Student: The target is a bacterial HEAT repeat domain-containing protein: MSNKFLIQALQEHNLPVWDKLHIVLDLAEKKDNEIYPIILDFIEQPEFKRCKGTLIYALENYPPEPLFEKAIDWLIHGEFEVAHGAFNIINKISKLSGDQVDNAYEIIKTFSTNHQNERWRTELLNDVLDMFE

The starting nanobody, numbered sequentially along its chain, is: EVQLVESGGGLVQPGGSLRLSCAASGYTLGTAHVGWYRQAPGKGREFVAAINWYGRTYYADSVKGRFTISRDNSKNTVYLQMNSLRAEDTAVYYCAAKEFEDDPYDYWGQGTQVTVSS

In silico complex, binder last:
Amino acid sequence: MSNKFLIQALQEHNLPVWDKLHIVLDLAEKKDNEIYPIILDFIEQPEFKRCKGTLIYALENYPPEPLFEKAIDWLIHGEFEVAHGAFNIINKISKLSGDQVDNAYEIIKTFSTNHQNERWRTELLNDVLDMFE
Amino acid sequence: EVQLVESGGGLVQPGGSLRLSCAASGYTLGTAHVGWYRQAPGKGREFVAAINWYGRTYYADSVKGRFTISRDNSKNTVYLQMNSLRAEDTAVYYCAAKEFEDDPYDYWGQGTQVTVSS
């Protein structure tokens, strides 16, 4: 089945979420360029609120640098699999500007100061802060 | 009726190994998100390991490199292989399952005791 046919199927509202996730994972593993903006859109849709971790896992197949600011947000606010997918994206970035690092550091420290976090999130946030030193 | 049943716990010396099993009835684990949690006396329940519906695994930092989660869909069972056990691993271990990764867990097992002591 061609990539174009699969991408068109994703736009149908009657396709079950599970089937959409299978298509997304298949195309992302192949690094399809047309699926990339669709994944970003899906992450913001209510239909996928329960399975954002799968969508972020699909994004791990793509260059991580454009995702840095989104990944910081997902790291802080996401559930377990979303936050871990965000960490994996951040961990693959080889170059960041000083301003990007300073902004991310401040966001993470402010969040950590204002919230009681489960141990796994505290460990994850500290791992990211250690990358920035 | 959905049941998750843990087994394989017991008493083991430091450095030893145990293999926990989580078998499901009335529920298919092969398309589920399955996690292992543990609770030591007087402490909150904490995350240990998870496997999601497409086979990706996650581990708490304290168990990385020592524990391995796996799934056998033909037996509708998830395993936790625990190697290089330490006294701080002593806890009741629970498996839990949910349909979507961002849901709360729908089902919990009764737990199995793991005791690491010389």

Tutor: All the structures and outcomes here are computed, and none has been checked by experiment.

Student: What does the first round do, with W53I and Y54G in the binder's CDR2 and E101F in CDR3?

Tutor: It gives a much poorer predicted binder, with no reliable placement on the target. In the starting design, Trp53 lies against the target's Leu21, His22 and Leu25, and Tyr54 against its Leu25, Thr54 and Tyr57. Binder Glu101 hydrogen-bonds to target Thr54 and the backbone of Gly53. Losing both rings and that polar group could each matter. The starting design remains our template.

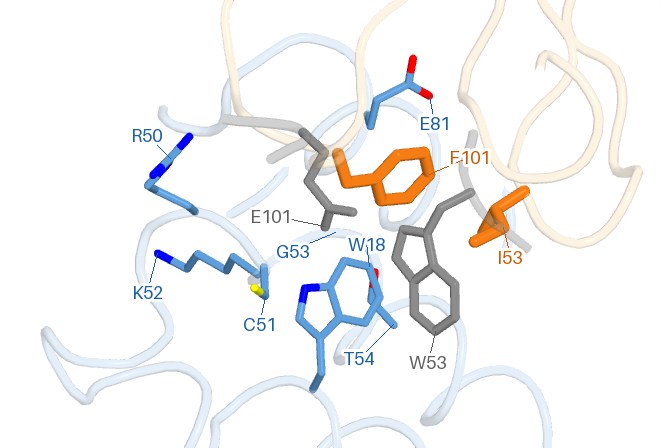
E101F and W53I near target Trp18, Gly53 and Thr54, with old side chains gray, new ones orange and target residues blue. These views use one predicted model apiece and draw its polar contacts as dashes; the text counts only contacts that most of the models share.

Student: What about W53R alone?

Tutor: That is a better predicted binder and becomes the template. Arg53 gives up tryptophan's contacts, including a hydrogen bond to target Thr54, and rests against target Trp18. Elsewhere, binder His33 gains contact with target Phe80, and framework Phe47 with target Trp120. Arginine pairs well with aromatic rings, which may help, as may the shifted fit.

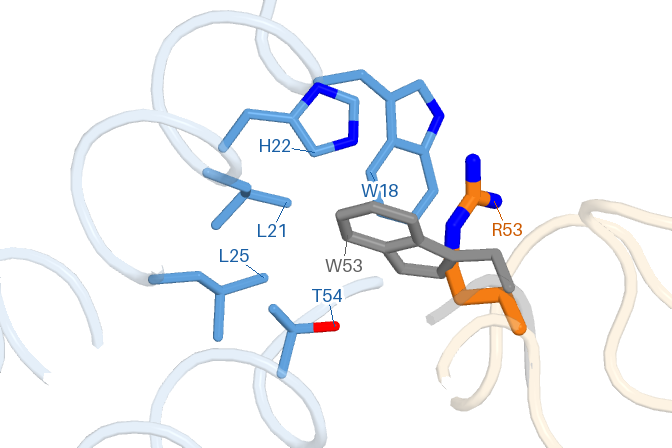
W53R with target Trp18, Leu21, His22, Leu25 and Thr54.

Student: Next, F100L and D103N, both in CDR3?

Tutor: The predicted binder is far poorer. Phe100 sits against the target's Trp18, Arg50 and Cys51, while leucine only grazes the last two. Asp103 forms a salt bridge with Arg50, which neutral asparagine cannot. Binder Asp102 also loses hydrogen bonds to the target backbone. The loop seems to loosen, but I can't divide the blame between the swaps.

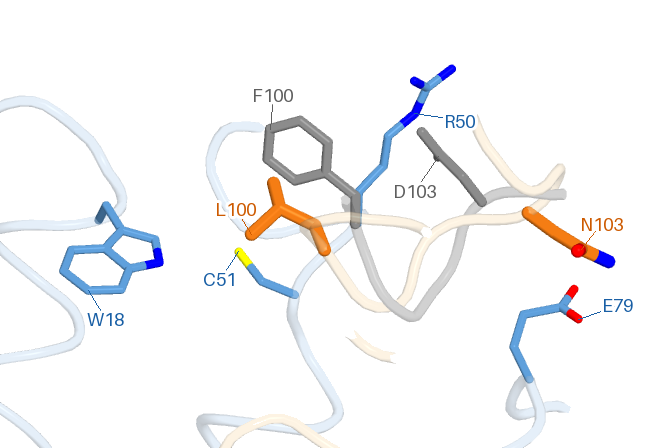
F100L and D103N with target Trp18, Arg50, Cys51 and Glu79.

Student: And D102G with D103T?

Tutor: This pair also makes a much poorer predicted binder. Asp102 hydrogen-bonds to the target backbone at Arg50, Lys52 and Gly53, whereas Gly102 makes a backbone bond to target Glu81. Thr103 still touches Arg50, without the salt bridge. Removing both acids beside a positively charged stretch may be too costly.

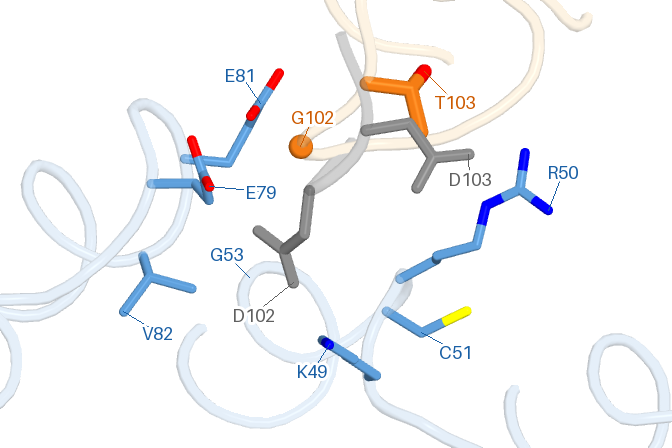
D102G and D103T near target Arg50, Gly53, Glu79 and Glu81.

Student: How do Y54P and R56Y fare in CDR2?

Tutor: They leave a far poorer predicted binder that has no dependable docked position. The template's Tyr54 and Arg56 both touch target Tyr57, and Arg56 forms a salt bridge with target Glu60. Tyrosine cannot supply that charge, and proline may distort the loop.

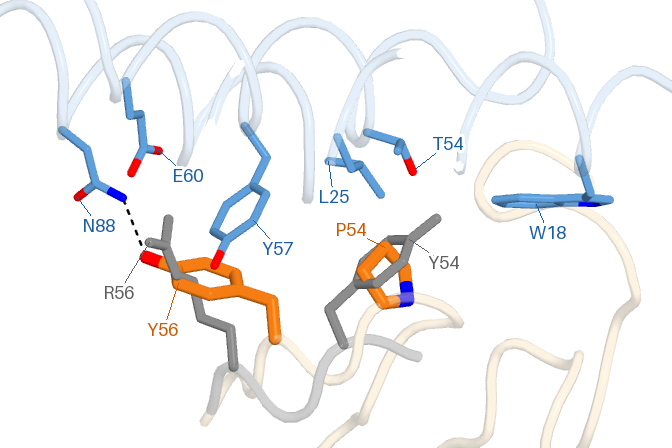
Y54P and R56Y near target Leu25, Thr54, Tyr57 and Glu60.

Student: What happens with Y58W in CDR2 and E101D in CDR3?

Tutor: We get a better predicted binder, and both swaps enter the template. Trp58 keeps tyrosine's contacts with the target's Phe80 and His84 and also reaches Glu81. Asp101 keeps the bonds to target Thr54 and adds backbone bonds with Arg50 and Gly53. A broader ring and a shorter acid may each fit more snugly, though neither is tested alone.

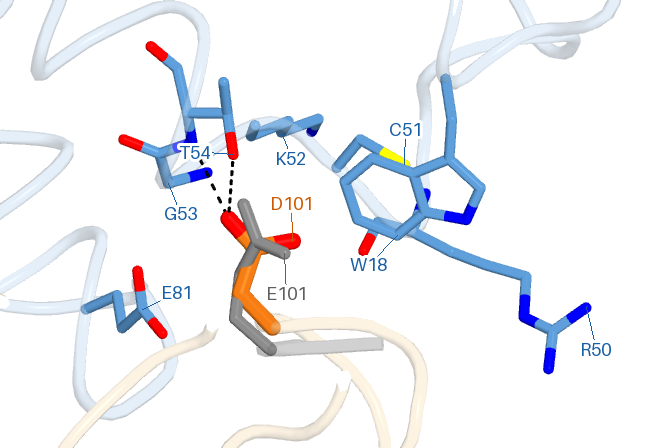
E101D near target Arg50, Gly53, Thr54 and Glu81.

Student: What does F100L do by itself?

Tutor: It yields a much poorer predicted binder. Leu100 still meets the target's Trp18 and Arg50 but loses Cys51, and binder Asp102 slips off target Lys52. That is a large cost for few lost contacts, suggesting that this spot needs phenylalanine's broad, flat ring rather than just any hydrophobic group.

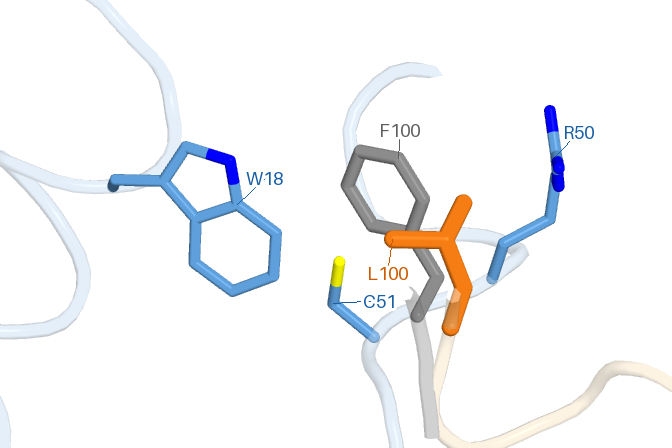
F100L with target Trp18, Arg50 and Cys51.

Student: Suppose F100L comes with W58L and D102Y?

Tutor: Again the predicted binder is far poorer, and its placement is uncertain. F100L is already costly alone. This variant also removes the large ring beside target Phe80 and His84, and the acid that bonds to the backbone of target Lys52.

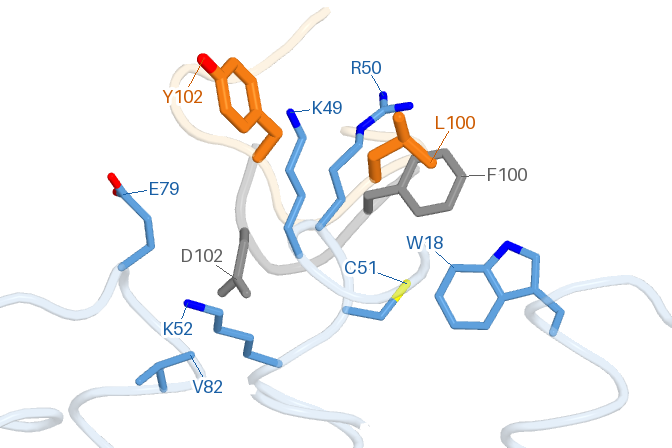
D102Y and F100L, with the variant laid onto the template's pose, near target Trp18, Arg50, Lys52 and Glu79.

Student: What about just D103G?

Tutor: Predicted binding is essentially unchanged, so the template keeps Asp103. The salt bridge to target Arg50 disappears, but Gly103 makes a backbone hydrogen bond to target Glu79, and binder Asp102 gains one to Arg50. The bridge seems dispensable here, perhaps because the loop's backbone compensates.

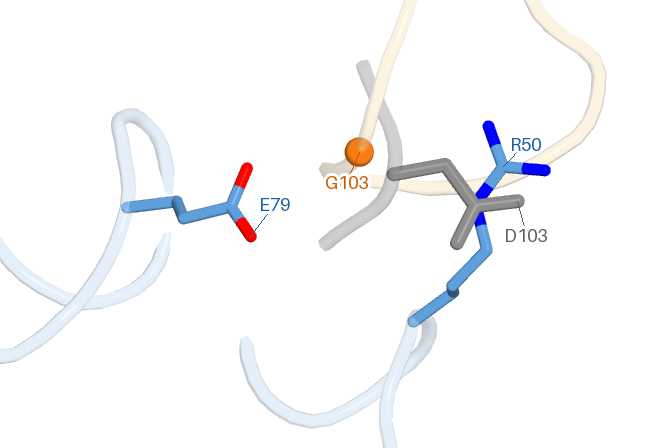
D103G with target Arg50 and Glu79.

Student: And R56F, D101E and D103Y together?

Tutor: The result is a much poorer predicted binder, without a trustworthy model of the complex. The swaps remove the salt bridges to the target's Glu60 and Arg50 and lengthen the acid beside its Thr54. Earlier templates tolerate Glu101, so I suspect the new rings more, but this round cannot separate them.

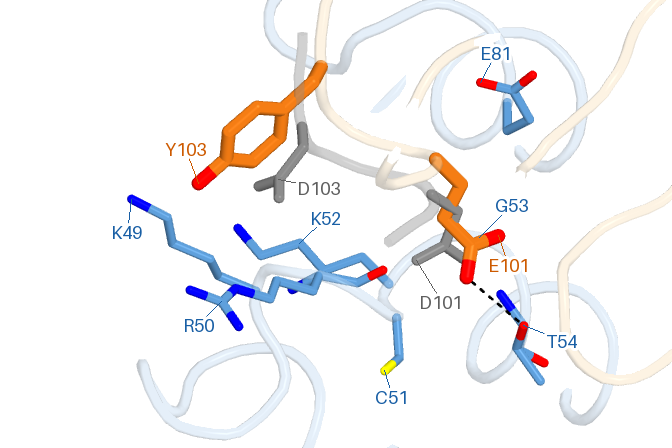
D101E and D103Y near target Arg50, Gly53, Thr54 and Glu81.

Student: How about R53K, Y54Q and W58N, all in CDR2?

Tutor: That is a far poorer predicted binder, again with no settled placement. Lysine keeps the charge but lacks the flat group arginine offers target Trp18. Glutamine and asparagine replace the rings that cover target Leu25 and Phe80, and such polar side chains probably suit those hydrophobic surfaces badly.

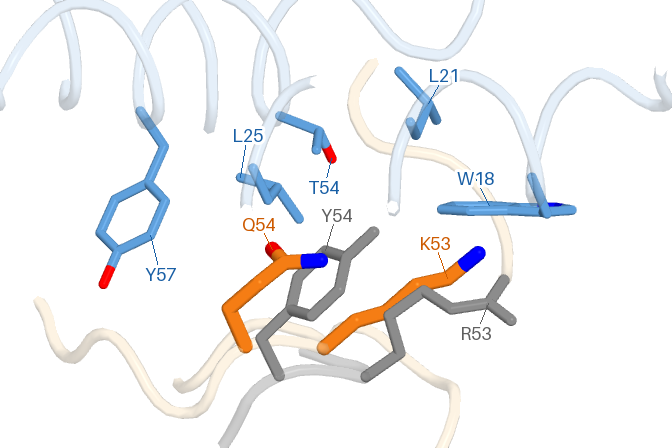
Y54Q and R53K near target Trp18, Leu25, Thr54 and Tyr57.

Student: What if the swaps are R53Y and Y54H?

Tutor: They produce a much poorer predicted binder. Tyr53 touches target Trp18 as arginine does, and His54 keeps target Leu25 but loses Thr54. The binder's Ala50 and Asn52 also lose contact with the target's Phe80 and Glu81, respectively. These modest changes don't fully explain so large a drop.

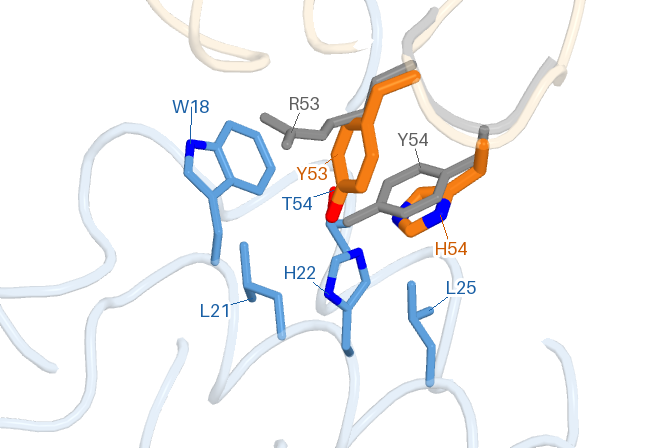
Y54H and R53Y near target Trp18, Leu25 and Thr54.

Student: And N52H with Y54K?

Tutor: Here too the predicted binder is far poorer, with no credible docking. The template's Asn52, in CDR2, hydrogen-bonds to target Glu81, and bulkier histidine may not fit there. Lysine at 54 would put a charge near hydrophobic target Leu25. Either could be responsible.

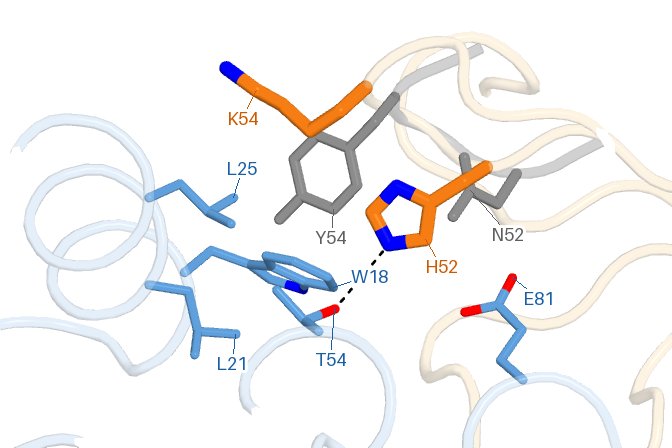
Y54K and N52H near target Leu25, Thr54 and Glu81.

Student: What does R56W do alone?

Tutor: It makes a poorer predicted binder. Tryptophan keeps the contact with target Tyr57 but loses the salt bridge to Glu60. Unlike the bridge from binder position 103, this one appears worth keeping.

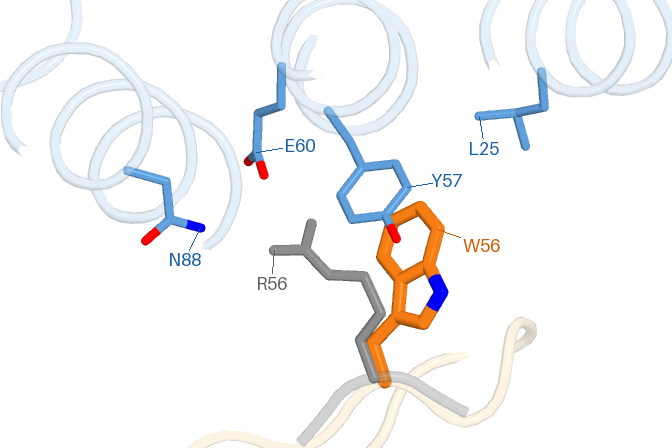
R56W with target Leu25, Tyr57, Glu60 and Asn88.

Student: What comes of R53W, Y54L and D102G?

Tutor: A better predicted binder, and all three swaps pass into the template. The restored Trp53 keeps arginine's contact with target Trp18, spreads across Leu21, His22 and Leu25, and hydrogen-bonds to Thr54. Leu54 holds target Leu25 and trades Thr54 for Tyr57. Gly102 loses aspartate's side-chain contacts but bonds to target Arg50 through its backbone.

Both Trp53 and Gly102 appear on the poorer side of earlier comparisons, so their value probably depends on their neighbors. Gly102, for instance, now has Asp103 beside it. No single swap can take the credit.

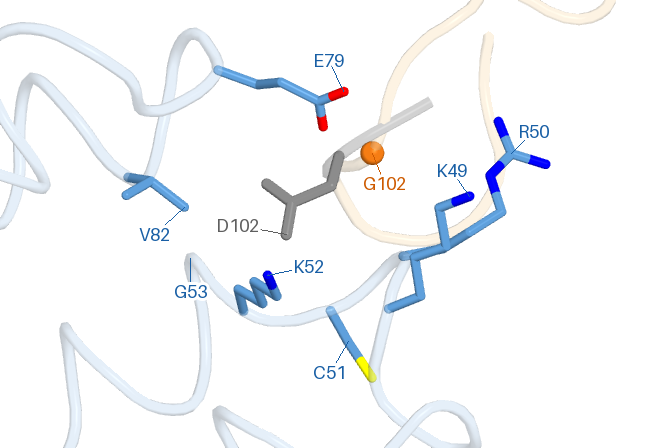
D102G near target Arg50, Lys52, Gly53 and Glu79.

Student: Then G102Y?

Tutor: With tyrosine there, the predicted binder is poorer. The ring touches the target's Lys49, Arg50 and Glu79, but glycine's backbone bonds to Arg50 vanish. Binder Pro104 loses its bond to Arg50 too, and Asp101 loses one to target Thr54. The added bulk seems to disturb the loop's hydrogen bonding.

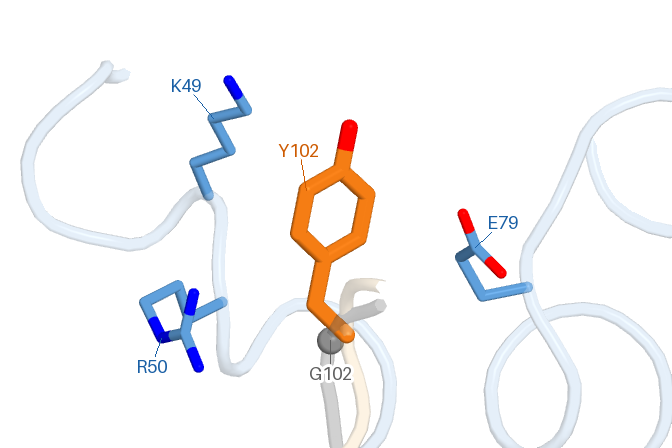
G102Y with target Lys49, Arg50 and Glu79.

Student: And W58Q?

Tutor: It is a much poorer predicted binder. Gln58 still touches the target's Phe80 and His84 but no longer Glu81, and binder His33 loses its hydrogen bond to Glu81. Since tyrosine and tryptophan both serve here, the position appears to need an aromatic face.

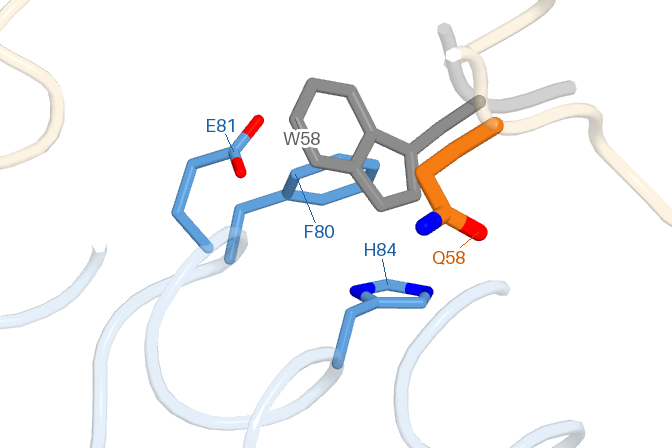
W58Q with target Phe80, Glu81 and His84.

Student: Which design is best overall?

Tutor: The current template, a far better predicted binder than the start, with a confidently modelled interface. Its net changes are Y54L, Y58W, E101D and D102G, giving: EVQLVESGGGLVQPGGSLRLSCAASGYTLGTAHVGWYRQAPGKGREFVAAINWLGRTWYADSVKGRFTISRDNSKNTVYLQMNSLRAEDTAVYYCAAKEFDGDPYDYWGQGTQVTVSS

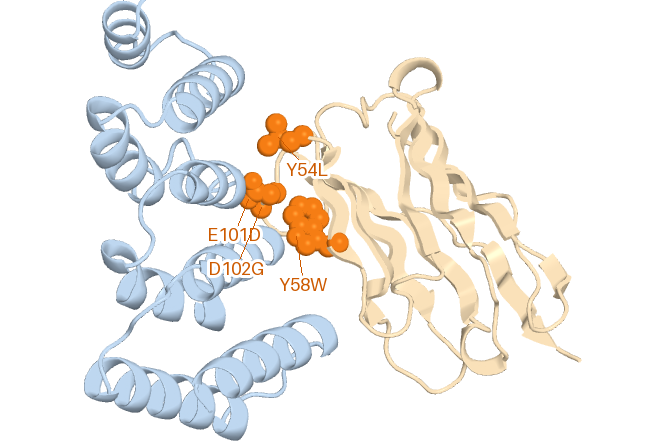
The whole final complex, with the target pale blue, the binder pale orange and side chains that differ from the start as orange spheres.

Student: So what does this target want from a binder?

Tutor: The predictions favor aromatic rings at binder position 100, against target Trp18, Leu21 and Cys51, and at 58, against target Phe80 and His84. They also favor arginine at 56, paired with target Glu60. Single swaps support all three.

Less firmly, since the evidence comes from combined swaps, they favor Trp53 and Leu54 together over the hydrophobic patch around target Leu25, although Arg53 also works beside Tyr54. Binder Asp101 supplies hydrogen bonds to target Gly53 and Thr54, while binder His33 and Asn52 bond to target Glu81. In the best design, glycine at 102 suits a loop that holds target Arg50 through its backbone, and the salt bridge from 103 looks optional.

The predictions argue against giving up the rings at 58 and 100, removing the charge at 56, or putting a bulky ring at 102. Polar replacements at 54 also fare badly, though always alongside other swaps.